The target is a peptidase, with the sequence: MIESIQHKGLKLLWEKDNSSKIPATQILKIKMILTLLDSAINVEDMNFPGSGLHPLRGDLAGFWSVKVNGNYRLIFRFENENAFDVDYIDYH

The starting binder is a nanobody (VHH), numbered sequentially along its chain: EVQLVESGGGLVQPGGSLRLSCAASGRLSYVLMTAWYRQAPGKGRELVAGITILGHIKYADSVKGRFTISRDNAKNTLYLQMNSLRPEDTAVYYCAAIVLDSDDGGLENGILSMYWGQGTLVTVSS

A model of the two together, with the target as the first chain:
Amino acid sequence: MIESIQHKGLKLLWEKDNSSKIPATQILKIKMILTLLDSAINVEDMNFPGSGLHPLRGDLAGFWSVKVNGNYRLIFRFENENAFDVDYIDYH
Amino acid sequence: EVQLVESGGGLVQPGGSLRLSCAASGRLSYVLMTAWYRQAPGKGRELVAGITILGHIKYADSVKGRFTISRDNAKNTLYLQMNSLRPEDTAVYYCAAIVLDSDDGGLENGILSMYWGQGTLVTVSS
């Protein structure tokens, strides 16, 4: 289950169905990834073809990454069937 | 395209049981999750129970211990066994699936799509 969201635009989208802070071309895919993440029992549930699921290093150590499109990623911590600190970043 | 058809809804007394079915047909390329959602009058649609492609099962806290989700992959059918029903379980129940659609055979470039059934009404009342 998603327990916390860092990104204000994602939080509006997930909690209020308010997409005003999310690029229009990404709204549907982001909602689908968040829906799957909310249902995930372990992080491997996010390892679908094209997801690019992988752990992050360095300053983002402890986070997992899933591809949205281009260089954009949804990142999150995952612990005890729950997702934390969900964020949306530009990954270069 | 994927088509989902629910059945098994109806009127039942508190403490009773119902079993919902959802038959899936069409292009079932790569099904990431199947689930039951419900929507009570004047409320938003909420997850009741889901099964991921890896077979992991999640229940809403309000139904744990009373509802059981299962699926028959050979029949492409999802089930929800609802026991110990309460008036607050009254809602339209929807079957849903998240599918990775690929027209060109490459799942890496597949498109995530969510499909919904028409819904089946469950009424729990004396």

All structures and binding effects described here are predicted by computation, and none has been measured.

Round 1 makes the substitution M114Y in the binder's CDR3, and predicted binding is weaker. The methionine rests against target M32 and T35, whereas the tyrosine variant cannot be placed reliably. A flexible chain may suit this helical surface better than a rigid ring. The starting design remains the template, the best design so far.

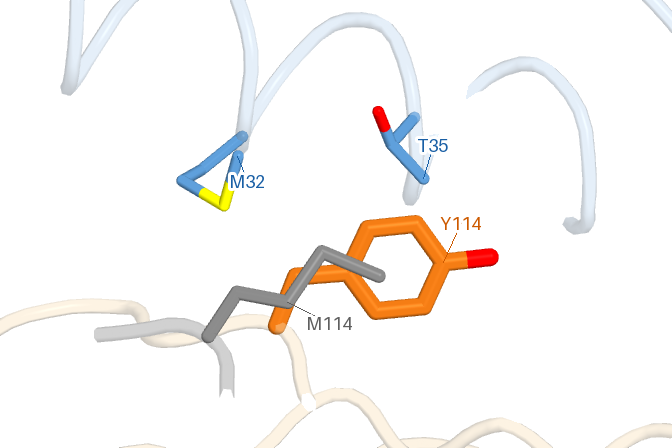
M114Y beside target M32 and T35, with the old side chain gray, the new one orange and target residues blue. The close-ups each come from a single predicted structure, whose polar contacts are dashed; some don't hold up in repeat predictions, and the text doesn't count them.

In round 2, H56R in CDR2 lowers predicted affinity. The histidine touches target I41, N42 and D45 and hydrogen-bonds to D45. Arginine could in principle pair with that aspartate, but no dependable binding geometry emerges, suggesting that the compact ring's fit matters more than positive charge. H56 stays.

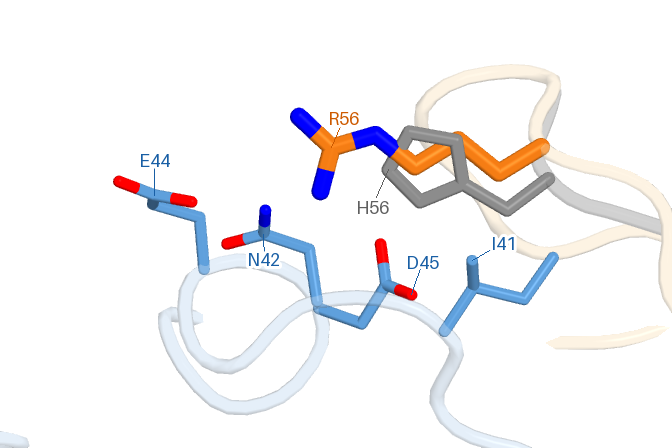
H56R with target I41, N42, E44 and D45.

Round 3 introduces K58R in CDR2, and the variant is predicted to bind more tightly. Lysine lies against target M1, S39 and I41 and hydrogen-bonds to the backbone of D38. Arginine keeps all of this and adds bonds to the backbone of target A40 and E81, probably because its guanidinium group can donate in several directions at once. This variant becomes the template.

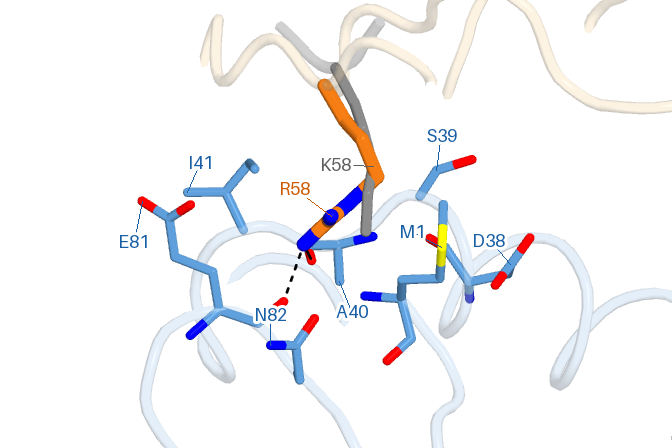
K58R among target M1, D38, S39, A40, I41 and E81.

With R58N in round 4, predicted affinity falls sharply. Asparagine retains the backbone bond to target D38 and the contact with I41, but loses M1, S39, A40 and E81. It appears too short to span the site, and the template keeps arginine.

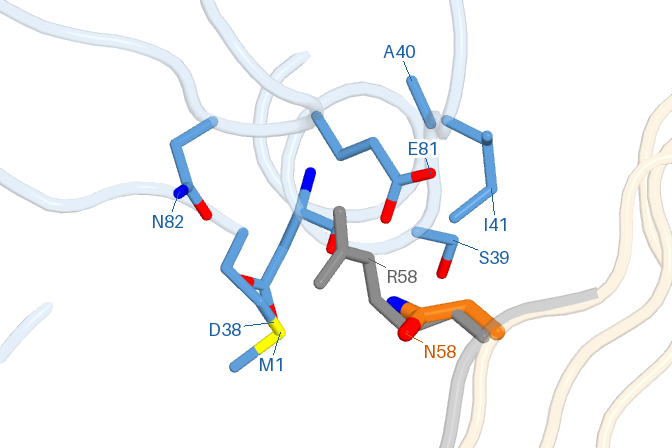
R58N among target M1, D38, S39, A40, I41 and E81.

Round 5, R58L + E108D, scores far below the template and is dropped. Leucine cannot form arginine's side-chain hydrogen bonds, and aspartate shortens the CDR3 residue that bonds to the backbone of target G50. The modelled complex is uncertain, and either change could be responsible.

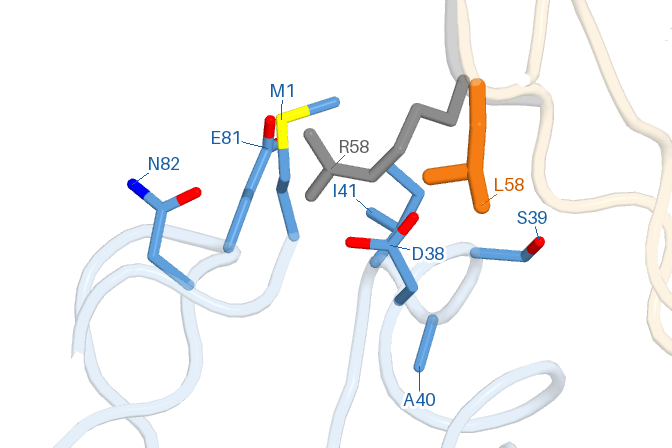
R58L laid onto the template's pose, near target D38, A40 and E81.

Round 6 combines L107I + L112S in CDR3 and ranks lower. Binder position 107 still touches target P49, but serine gives up the contacts that L112 makes with target M32 and F48, while binder I98 picks up M32. Lost hydrophobic contact is a plausible cause, although the substitutions are not tested separately. Both leucines stay.

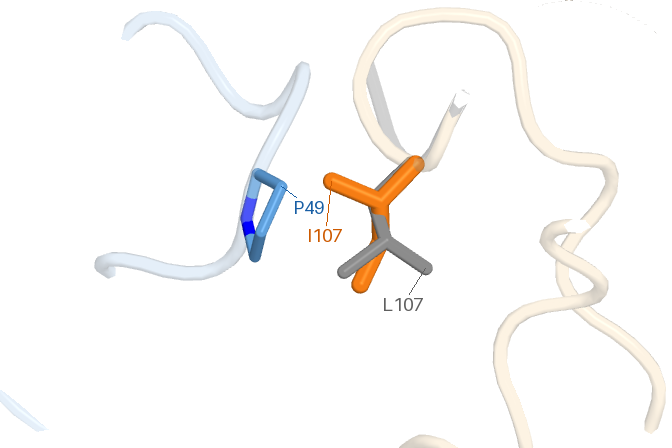
L107I next to target P49.

For Y30L + L100I in round 7, predicted binding is much weaker. Both positions, in CDR1 and CDR3 respectively, still meet target P49, and I100 also reaches target F48. Elsewhere, binder L54 loses target D45, and binder R58 loses its bond to target D38. The new shapes may shift how the binder sits, but the local contacts do not explain so large a drop. The template is unchanged.

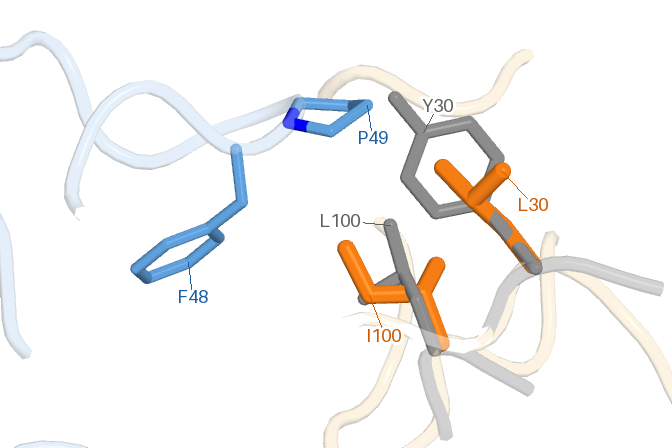
Y30L + L100I with target F48 and P49.

Round 8 tries M33Q + R58Q, which ranks far lower and is set aside. In the template, CDR1 residue M33 leans on target L36, while R58 bonds to the target backbone. Glutamine makes the first position more polar and removes length and charge from the second. No trustworthy placement is found, and the two effects cannot be separated.

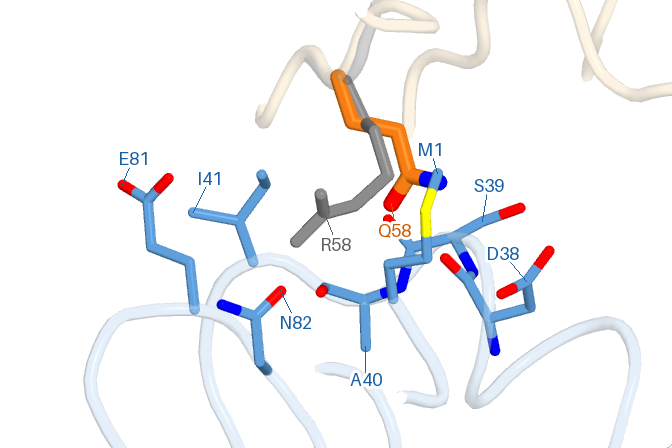
R58Q laid onto the template's pose, near target D38, A40 and E81.

The round 9 variant, E108Y, is predicted to bind more weakly. Glutamate's hydrogen bond to the backbone of target G50 gives way to a ring that only grazes P49 and G50, and binder L54 loses contact with target D45. The extra bulk apparently does not repay the missing bond, so E108 is retained.

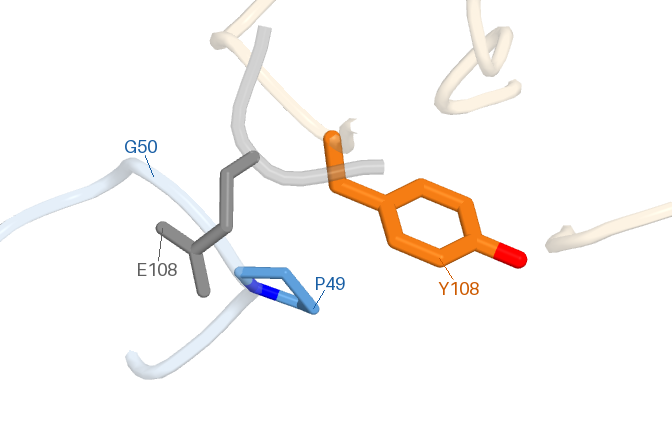
E108Y beside target P49 and G50.

In round 10, R58D + I98F lowers predicted affinity greatly. Aspartate brings negative charge toward backbone oxygens that favor donors, and phenylalanine enlarges a CDR3 side chain seated against target T35 and L36. Repulsion and crowding are both plausible, but the variant's structure is too uncertain to decide between them. Neither substitution is kept.

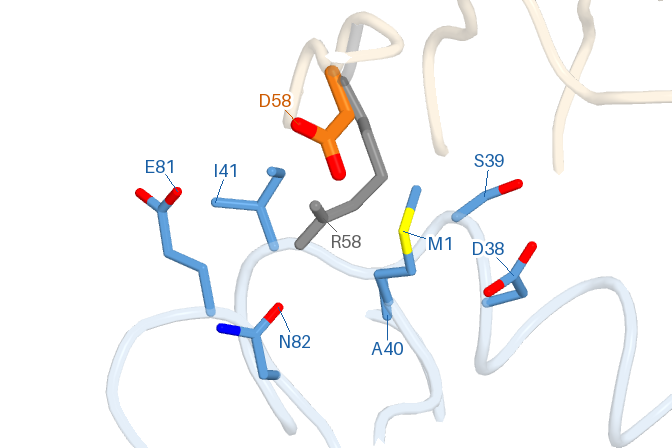
R58D laid onto the template's pose, near target D38, A40 and E81.

Round 11 pairs M33N + L54R and scores far below the template. Position 33 trades nonpolar contact with target L36 for a hydrogen bond to S39. In CDR2, leucine touches target E44 and D45, but arginine touches only E44 and shows no salt bridge. Binder R58 also loses its bond to target D38. Together, these polar replacements seem a poor exchange for hydrophobic packing, and both are discarded.

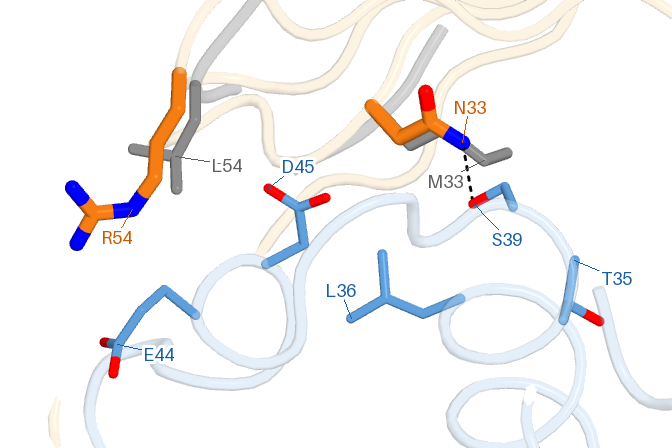
M33N + L54R with target T35, L36, S39, E44 and D45.

Round 12 makes M33L alone, and predicted binding is much stronger. Leucine keeps the contact with target L36 and adds S39. Binder I53 now meets target D45 and F48, and binder I98 reaches target M32, although L54 loses target D45 and R58 its bond to target D38. The branched, nonpolar side chain may seat the surrounding loops better against the helix. M33L joins K58R in the template.

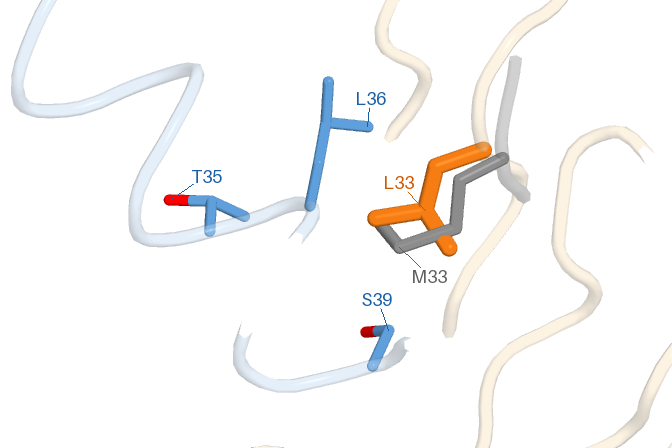
M33L against target T35, L36 and S39.

With R58K + L112V in round 13, the design ranks far lower and is not adopted. Lysine keeps the same target partners as arginine. Valine holds only target M32, where leucine spans K29, M32 and F48. This hints that reach matters at binder position 112, though this pair alone cannot show it.

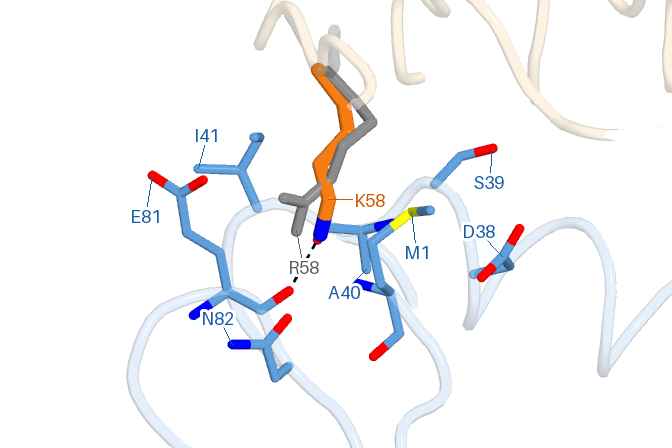
R58K among target M1, S39, A40, I41 and E81.

Round 14 tests R58K by itself, and predicted affinity falls. Lysine again touches target M1, S39 and I41 and bonds to the backbone of A40 and E81, while binder L33 loses target L36. The contacts at position 58 do not explain the result, though arginine may make them with better geometry. The drop is smaller than in round 13, implying that L112V adds a cost there. R58 stays.

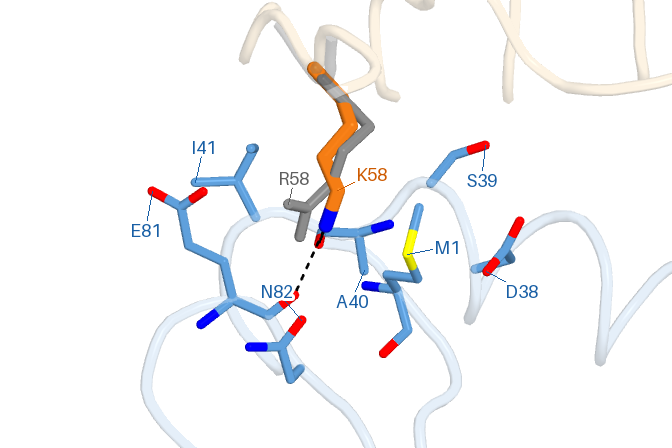
R58K with target M1, S39, A40, I41 and E81.

In round 15, M114F scores below the template. Methionine here touches only target M32, and phenylalanine adds T35. However, binder L33 loses target L36, and binder I53 loses target F48. The ring may gain local contact at the expense of the wider fit, consistent with the tyrosine result in round 1. Methionine is retained.

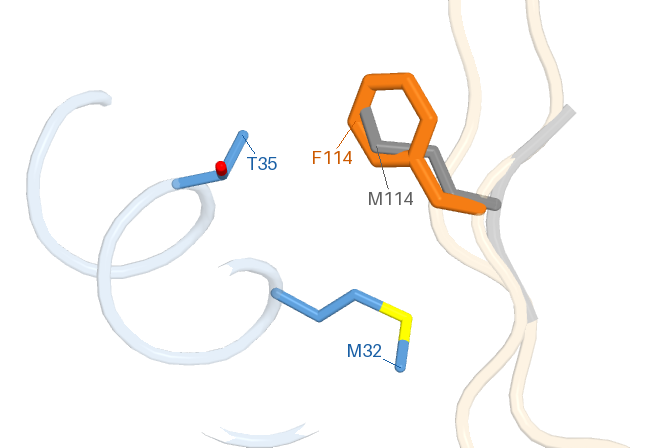
M114F beside target M32 and T35.

Round 16 substitutes R58Y, and the variant is predicted to bind far more weakly. It has no well-defined position on the target. A neutral ring with one hydroxyl probably cannot reproduce arginine's bridge between the backbone of target A40 and E81, and the template stands.

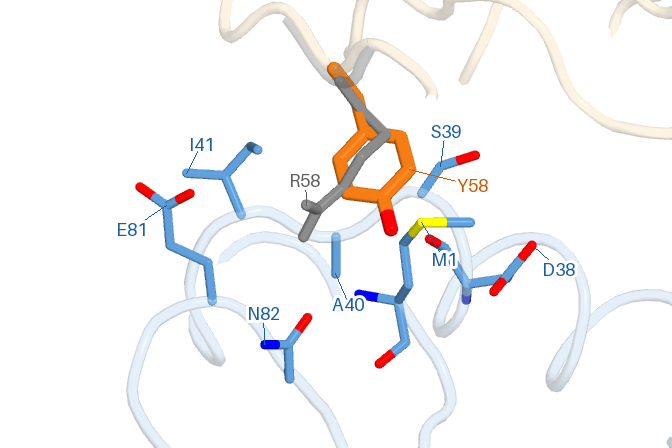
R58Y laid onto the template's pose, near target A40, I41 and E81.

For R58K + L100Y in round 17, predicted affinity falls steeply. Lysine bonds to the backbone of target D38, A40 and E81 but leaves M1, and tyrosine adds a backbone bond to its contact with target P49. Binder L54 regains target D45, yet L33 loses target L36, and I53 loses target D45 and F48. Since R58K alone costs less, the tyrosine probably disturbs the fit despite its new hydrogen bond. The pair is rejected.

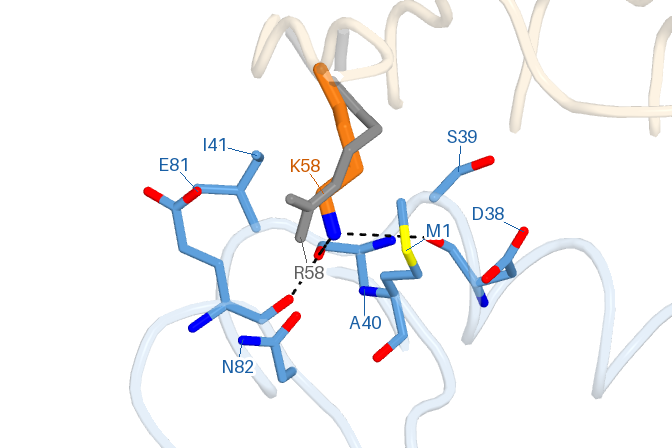
R58K near target M1, D38, S39, A40, I41 and E81.

Round 18 introduces I53R + G106N, and predicted affinity rises. In CDR2, arginine gives up isoleucine's contacts with target D45 and F48 and finds no lasting partner. CDR3 position 106 has no persistent contact before or after. Binder H56 gains target N42, while binder L33 loses target L36. These contacts do not explain the gain. Longer-range attraction to the acidic target E44 and D45, or altered loop shape, might contribute, but neither substitution can be credited alone. Both enter the template.

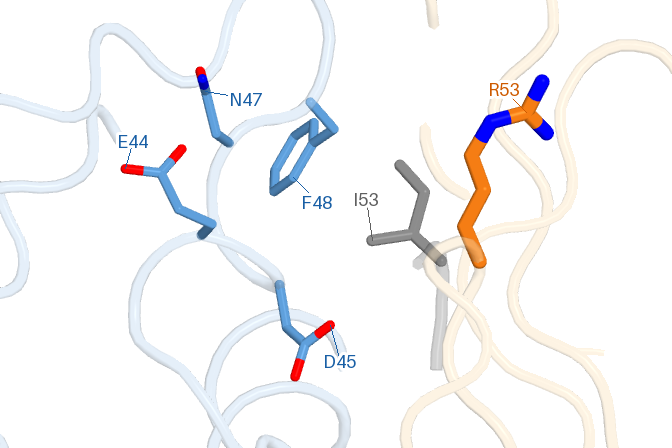
I53R with target E44, D45, N47 and F48.

The best design overall carries M33L + I53R + K58R + G106N and ranks far higher than the start, with a confidently predicted interface. Its sequence is: EVQLVESGGGLVQPGGSLRLSCAASGRLSYVLLTAWYRQAPGKGRELVAGITRLGHIRYADSVKGRFTISRDNAKNTLYLQMNSLRPEDTAVYYCAAIVLDSDDGNLENGILSMYWGQGTLVTVSS

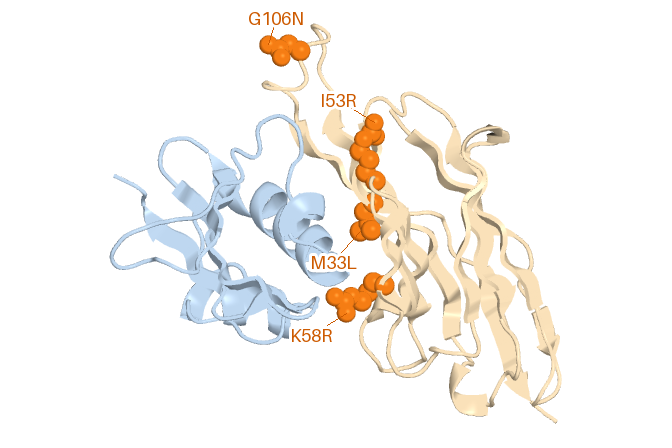
The final complex, with the target pale blue, the binder pale orange and side chains that differ from the start as orange spheres.

Against this target, the predictions favor aliphatic packing bordered by well-placed hydrogen bonds. Binder position 58 does best with arginine, which reaches the backbone of target A40 and E81. Binder T52 and H56 bond to target D45, and binder E108 to the backbone of target G50. Leucine is the preferred residue tried at position 33, and it joins binder L32, I98, L112 and M114 along the target helix from K29 to S39. Binder Y30, L100 and L107 gather around target P49. R53 and N106 are favored as a pair, without a clear role in contact.

The predictions argue against replacing R58, even with lysine, and against arginine at 56, tyrosine at 108 or aromatic rings at 114. Less directly, paired substitutions disfavor polar residues at 33, smaller residues at 112 and tyrosine at 100. An added contact or hydrogen bond does not by itself ensure stronger predicted binding, so each is best judged together with the packing across the rest of the interface.